The target is a B30.2/SPRY domain-containing protein from Acanthomorphata.

Target sequence: MEISVQDQQVPSCPVSNTPPAPDDSLRDEPQTRADFIKYDCPLTLDPNTAYREMVLSEGNRKVELTDLVQEYPEHPDRFSHLYQVLCKEGLSGRCYWEVEFEGSVEIAVAYKDLGRSDYYAECAFGCNDKSWSLDINGNSKCFRHKDEETAVPEPRSSRVGVYLDHEAGSLTYYCVCDTTPTLQLLHREETTFTKPLYPGLWVIGSAQLCDLE

Starting minibinder sequence: MSPAALSMLAELQRAVRKALMHPGNAFENDVEFPDGRTRLVRVVVDDDGDDDDPYATVYIYIEGEDEPIPIVYLKSMDPTELLKRVAAAVAAR

Predicted structure:
């Protein structure tokens, strides 16, 4: 927020009084979508992690669940039972990305050692201590971690922005609306992250990592 | 797959996920089927079974019938197989 109060006084004698200091807690934190875009992180989906019926396209930036088994090689990092995929990139800085989706989606971050084929709880985004997830389904919208759900506001669009400040332990979900420069807050999570976080998607339908302008 | 079938699959998978995370609880939701009808679906995991592969039973309630349709879902089963079994069970009625 920048207001030039001094503009009103510049043509004449400015007062010698020092204005109150602005709130320093707001100076370096992003507040508008334009601010968040400066932290754009190039992300690609990792085909070695994709569930066998998921199709990756658009240079591994779009995922779609189909009813056709893909010819993926066997890989220990592949989710065997869940409609999930991870990005290749492990994040440990300030990062912003946007996801556009159709159908049902979970938009997550996870540690690399998240389960792949064991018990359901060890693999499912937000159902364990190794992952955090925003779950957008027709019947419920919630944030989930350690299988504890927190209801979130109804998203105003099908485009979600995610801001990670790994060092600060902050993960924030927004809904992106084309008609406003500000974002709809869906959830803010404050915690401590101890390892790089890999963005991930659970999808019934399709989802795309958006190109930011 | 049609948008209605994708929506039904998502609702079934969420109910099965919740039931597998909380054995002994029943999880239910009204689910819109591809034929346009909404039916109550209840999912229960048998936490006392001796099976090597734990399972959930999906119960589909049909208006005007005394007993729901049970569909056994094994943890090892392909989730699209659940969709096929649900569709077939409803069509047979």

All structures and binding changes described here are computational predictions, and none has been checked by measurement.

The first design carries H22F, in a binder loop where His22 hydrogen bonds to target Asp147. The substitution is predicted to diminish binding and is not kept. The variant cannot be placed reliably on the target, possibly because phenylalanine cannot supply that hydrogen bond.

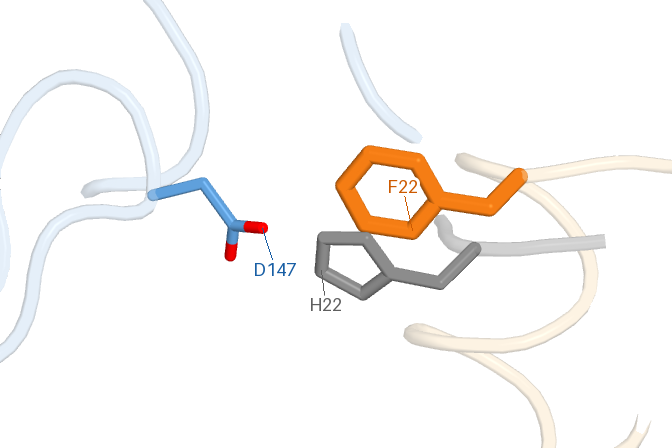
H22F beside target Asp147, with the old side chain gray, the new one orange and the target blue. Only one of the repeated predictions is pictured each time, with dashes for its possible hydrogen bonds; only those that persist from model to model count as bonds in the text.

R17H alters helix 1, where binder Arg17 forms salt bridges with target Glu106 and Asp135, rests against Tyr120 and lies near the positive Arg144. It is predicted to stabilize the complex, and this design becomes the parent sequence. His17 keeps only the Tyr120 contact. The binder shifts, its Gln13 gaining a hydrogen bond to target Trp202 and its Arg14 trading target Asp135 for Asp147. Relief of charge repulsion may outweigh the lost salt bridges.

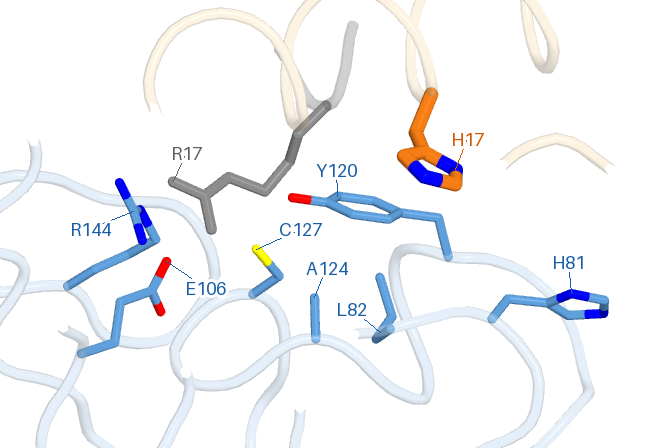
R17H with target Glu106, Tyr120 and Arg144.

In helix 2, K84R replaces a lysine that pairs with target Glu53. The change is expected to hurt considerably and is dropped. No dependable binding mode emerges, and since the charge is conserved, the contacts offer no clear explanation.

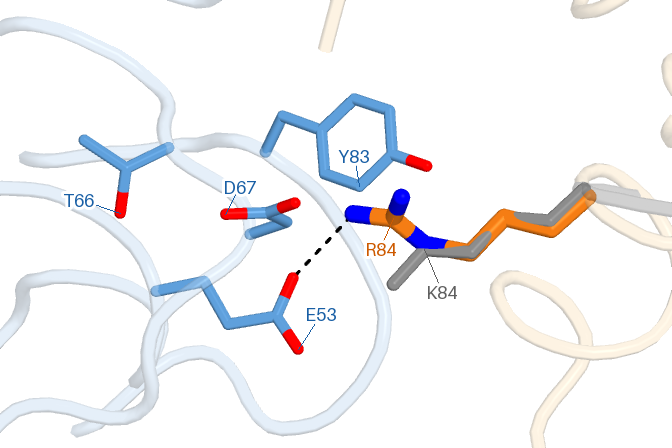
K84R with target Glu53, Asp67 and Tyr83.

D78R reverses the charge of a binder loop residue that hydrogen bonds to target His81. It is predicted to destabilize the complex severely, so the parent sequence stands. The binder's placement becomes uncertain. A long, positive side chain may be unwelcome near target Arg52, which paired with the aspartate in the starting design.

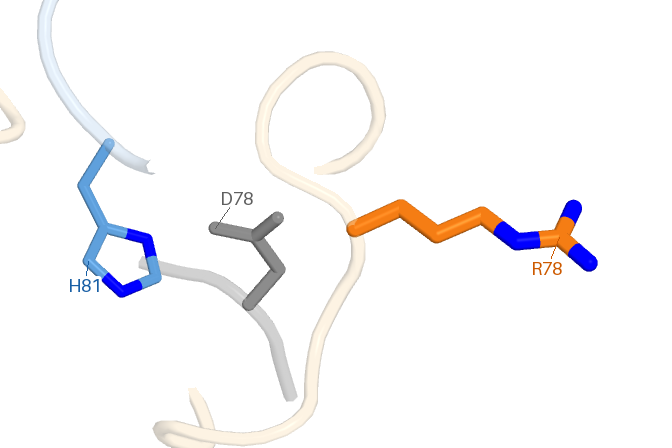
D78R near target His81, with the variant laid onto the earlier design's pose.

A10V enlarges a helix 1 alanine that sits against target Trp202. This design is predicted to diminish binding sharply and is set aside. It yields no trustworthy model of the complex. The branched valine may crowd the contact, and it also favors helices less than alanine does.

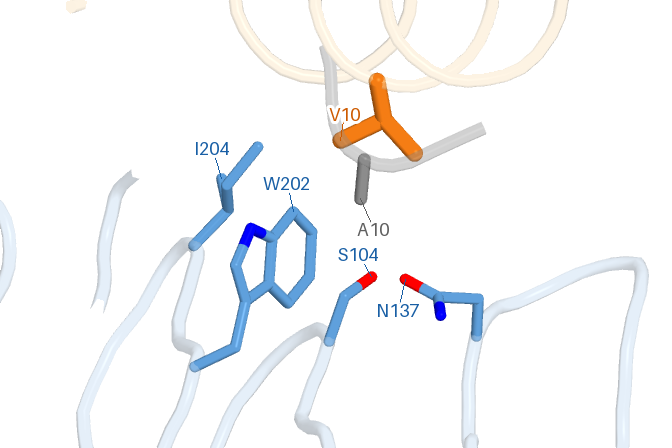
A10V among target Ser104, Asn137, Trp202 and Ile204.

The next design combines L9R and M21E in helix 1, where Leu9 touches target Tyr83 and Ile204, and Met21 touches target Ala121. Together they are predicted to boost binding, and both enter the parent sequence. Binder Arg9 preserves the leucine's packing while adding a salt bridge to target Asp67 and a hydrogen bond to Tyr83. Binder Glu21 lies against target Tyr119 and Tyr120 and hydrogen bonds to the latter's backbone. Adding polar bonds to packing probably helps, although neither substitution can be credited alone.

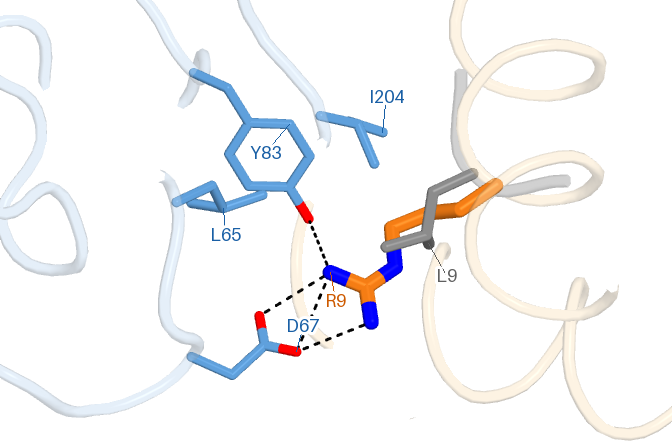
L9R with target Leu65, Asp67, Tyr83 and Ile204.

Q13F puts an aromatic ring in place of the helix 1 glutamine that contacts target Trp202. It is expected to hurt and is not retained. Phe13 instead meets target His81, Leu82 and Tyr120, and the binder moves, gaining contacts near its N terminus. The accompanying loss of the salt bridge between binder Arg9 and target Asp67 may cost more than the new packing returns.

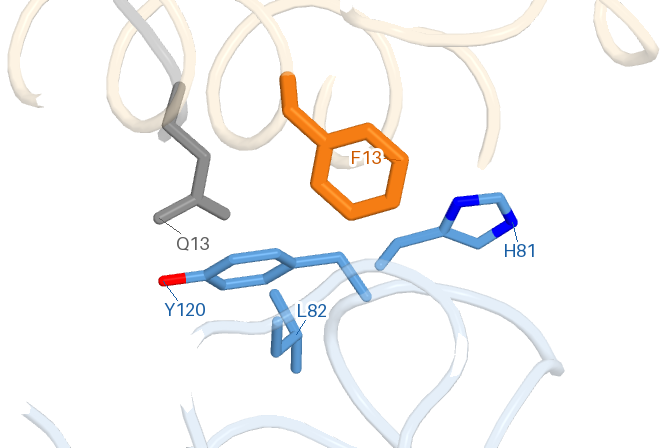
Q13F with target His81, Leu82 and Tyr120, the old binder laid onto the new pose.

T80M replaces a helix 2 threonine that hydrogen bonds to target Tyr51 and nestles against that residue, His81 and Tyr83. Predicted binding is essentially unchanged, and the parent sequence keeps threonine. Met80 loses the hydrogen bond but additionally reaches target Leu82, suggesting a roughly even trade of polar bonding for packing.

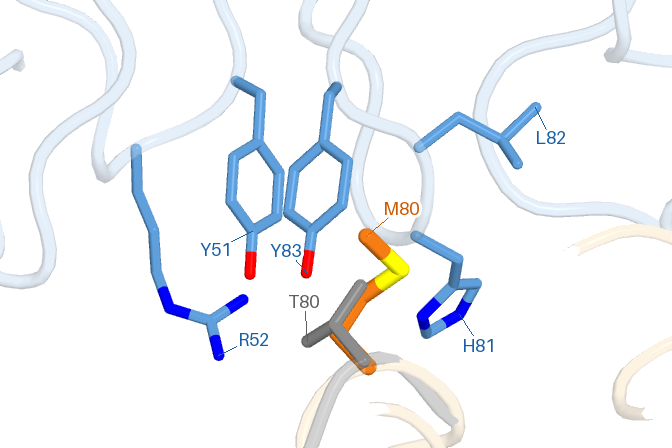
T80M with target Tyr51, His81, Leu82 and Tyr83.

H17L and K84N are made together. Binder His17 lies against target Leu82 and Tyr120, while binder Lys84 now bridges target Glu53 and Asp67. The pair is predicted to destabilize the complex, and neither is kept. Leu17 holds the same partners, but Asn84 only grazes target Tyr83, and binder Arg9 also loses its salt bridge. Weaker charge pairing is a plausible cause, though the two effects cannot be separated.

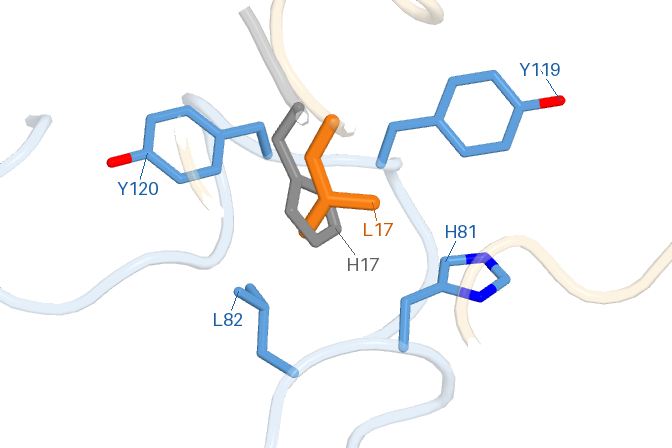
H17L with target Leu82 and Tyr120.

A10V is now tried in the parent sequence containing Arg9 and Glu21, with binder Ala10 still against target Trp202. It is predicted to diminish binding, and alanine stays. Val10 touches target Ser104, Asn137 and Ile204 instead, while binder Arg9 and Lys18 lose packing on target Ile204 and Tyr120, respectively. The extra bulk may disturb how the helix sits.

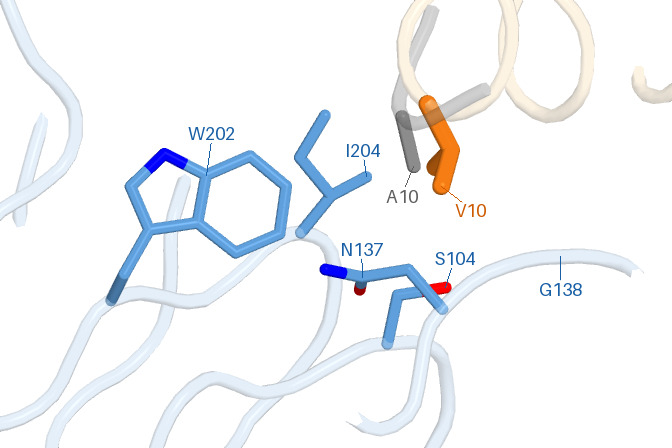
A10V with target Ser104, Asn137, Gly138, Trp202 and Ile204.

D78P removes the binder loop aspartate, which here forms a salt bridge with target Arg52 and a hydrogen bond with His81. The substitution is expected to help and joins the parent sequence. Pro78 merely brushes target Arg52, so contacts do not account for the gain. Proline may stiffen the loop leading into helix 2.

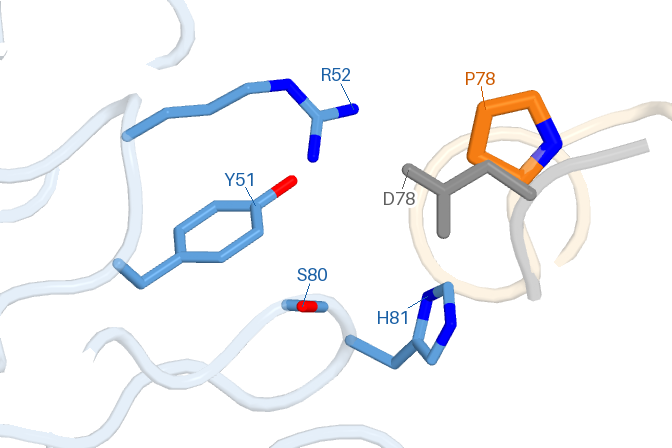
D78P near target Tyr51, Arg52 and His81.

Q13H exchanges the helix 1 glutamine resting on target Trp202 for histidine. This design is predicted to stabilize the complex and becomes the parent sequence. His13 maintains that contact and adds a hydrogen bond to target Glu106. Its polar ring probably suits a site that is both aromatic and acidic.

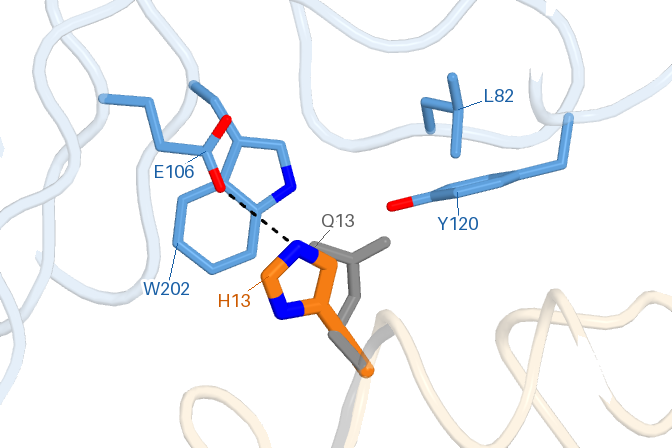
Q13H with target Glu106 and Trp202.

R9Y replaces the binder arginine that pairs with target Asp67, hydrogen bonds to Tyr83 and lies along Tyr83 and Ile204. It is predicted to diminish binding greatly and is discarded. No reliable pose is found, perhaps because tyrosine offers neither the charge nor the flexible reach of arginine.

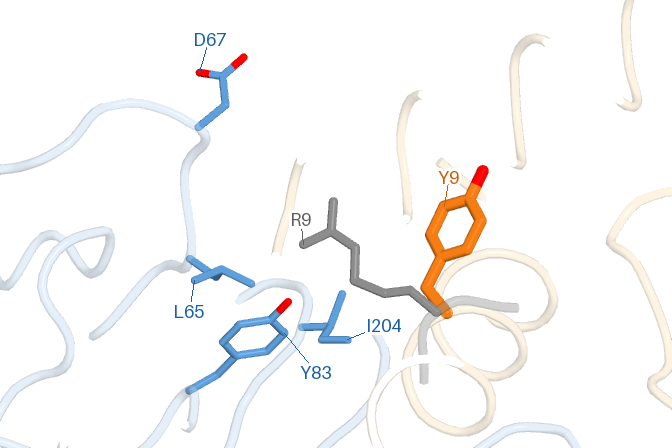
R9Y with target Asp67, Tyr83 and Ile204.

H17R restores the starting residue where binder His17 contacts target Leu82 and Tyr120. The reversion is expected to hurt substantially, so histidine remains. Arg17 hydrogen bonds to target Tyr120 but again approaches target Arg144, and binder Arg14 and Glu21 lose their own hydrogen bonds to that tyrosine. Repulsion and disrupted neighboring bonds are likely contributors, consistent with the earlier R17H result.

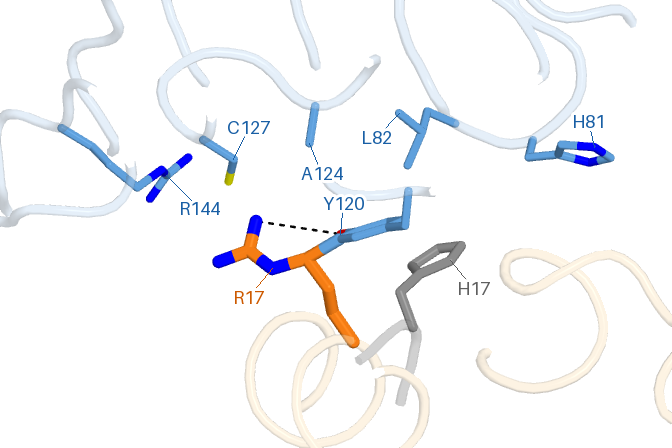
H17R with target Leu82, Tyr120 and Arg144.

R9L returns leucine to the position where binder Arg9 engages target Asp67, Tyr83 and Ile204. It is predicted to destabilize the complex markedly and is not adopted. The binder has no well-defined placement. Because its Glu21 is still present, this suggests that Arg9 matters in its own right, probably through polar bonds that leucine cannot make.

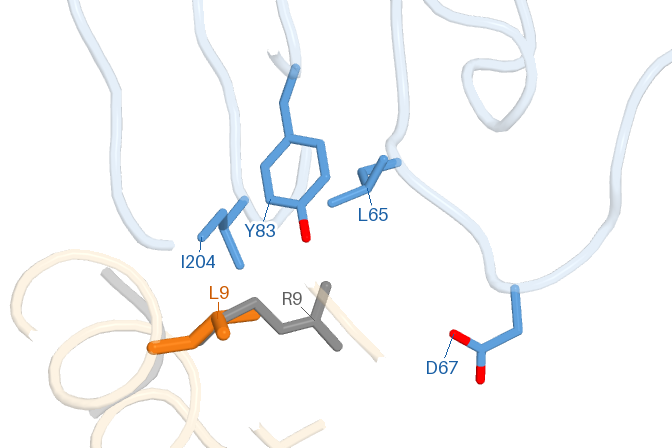
R9L with target Asp67, Tyr83 and Ile204.

H13F changes the binder ring that hydrogen bonds to target Glu106 and touches Trp202. The design is predicted to diminish binding strongly and is not kept. The binder adopts a different pose, with Phe13 against target Leu82 and Tyr120, much as with Q13F. An aromatic ring without hydrogen-bonding ability thus appears insufficient here.

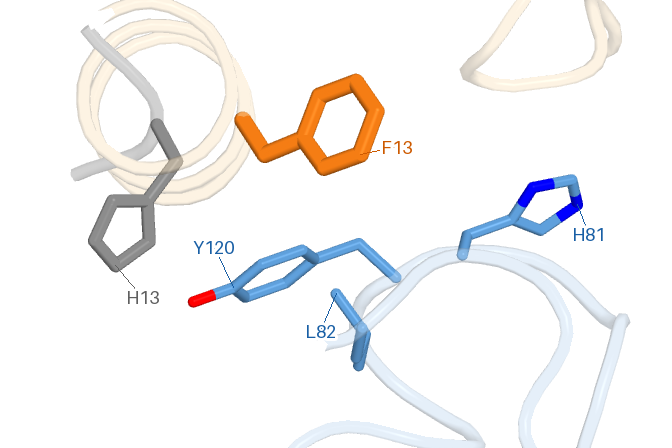
H13F with target His81, Leu82 and Tyr120, the old binder laid onto the new pose.

The best design overall carries L9R, Q13H, R17H, M21E and D78P. Together these are predicted to boost binding greatly over the start, and the interface is modelled with confidence.

Final sequence: MSPAALSMRAELHRAVHKALEHPGNAFENDVEFPDGRTRLVRVVVDDDGDDDDPYATVYIYIEGEDEPIPIVYLKSMPPTELLKRVAAAVAAR

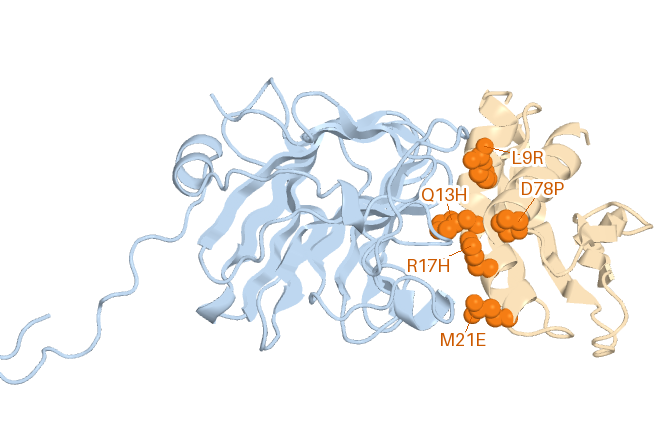
The final complex, with the target pale blue, the binder pale orange and the substituted side chains as orange spheres.

The predictions favor a binder that covers this target's aromatic residues while pairing with the acidic ones nearby. On helix 1, this means Arg9 for target Asp67, Tyr83 and Ile204, His13 for target Glu106 and Trp202, and His17 for target Leu82 and Tyr120. Binder Leu6 and a small Ala10 cover target Ile204. In the final model, binder Arg14 pairs with target Glu106 and Asp135, and binder Lys18 with target Asp147, although neither position was varied. Binder Glu21 bonds to the backbone of target Tyr120, but its contribution is not isolated.

On and beside helix 2, the predictions favor Lys84 facing target Glu53 and Asp67, either threonine or methionine at binder position 80, and proline at 78. They disfavor binders with leucine or tyrosine at 9, valine at 10, phenylalanine at 13 or 22, or arginine at 17, 78 or 84.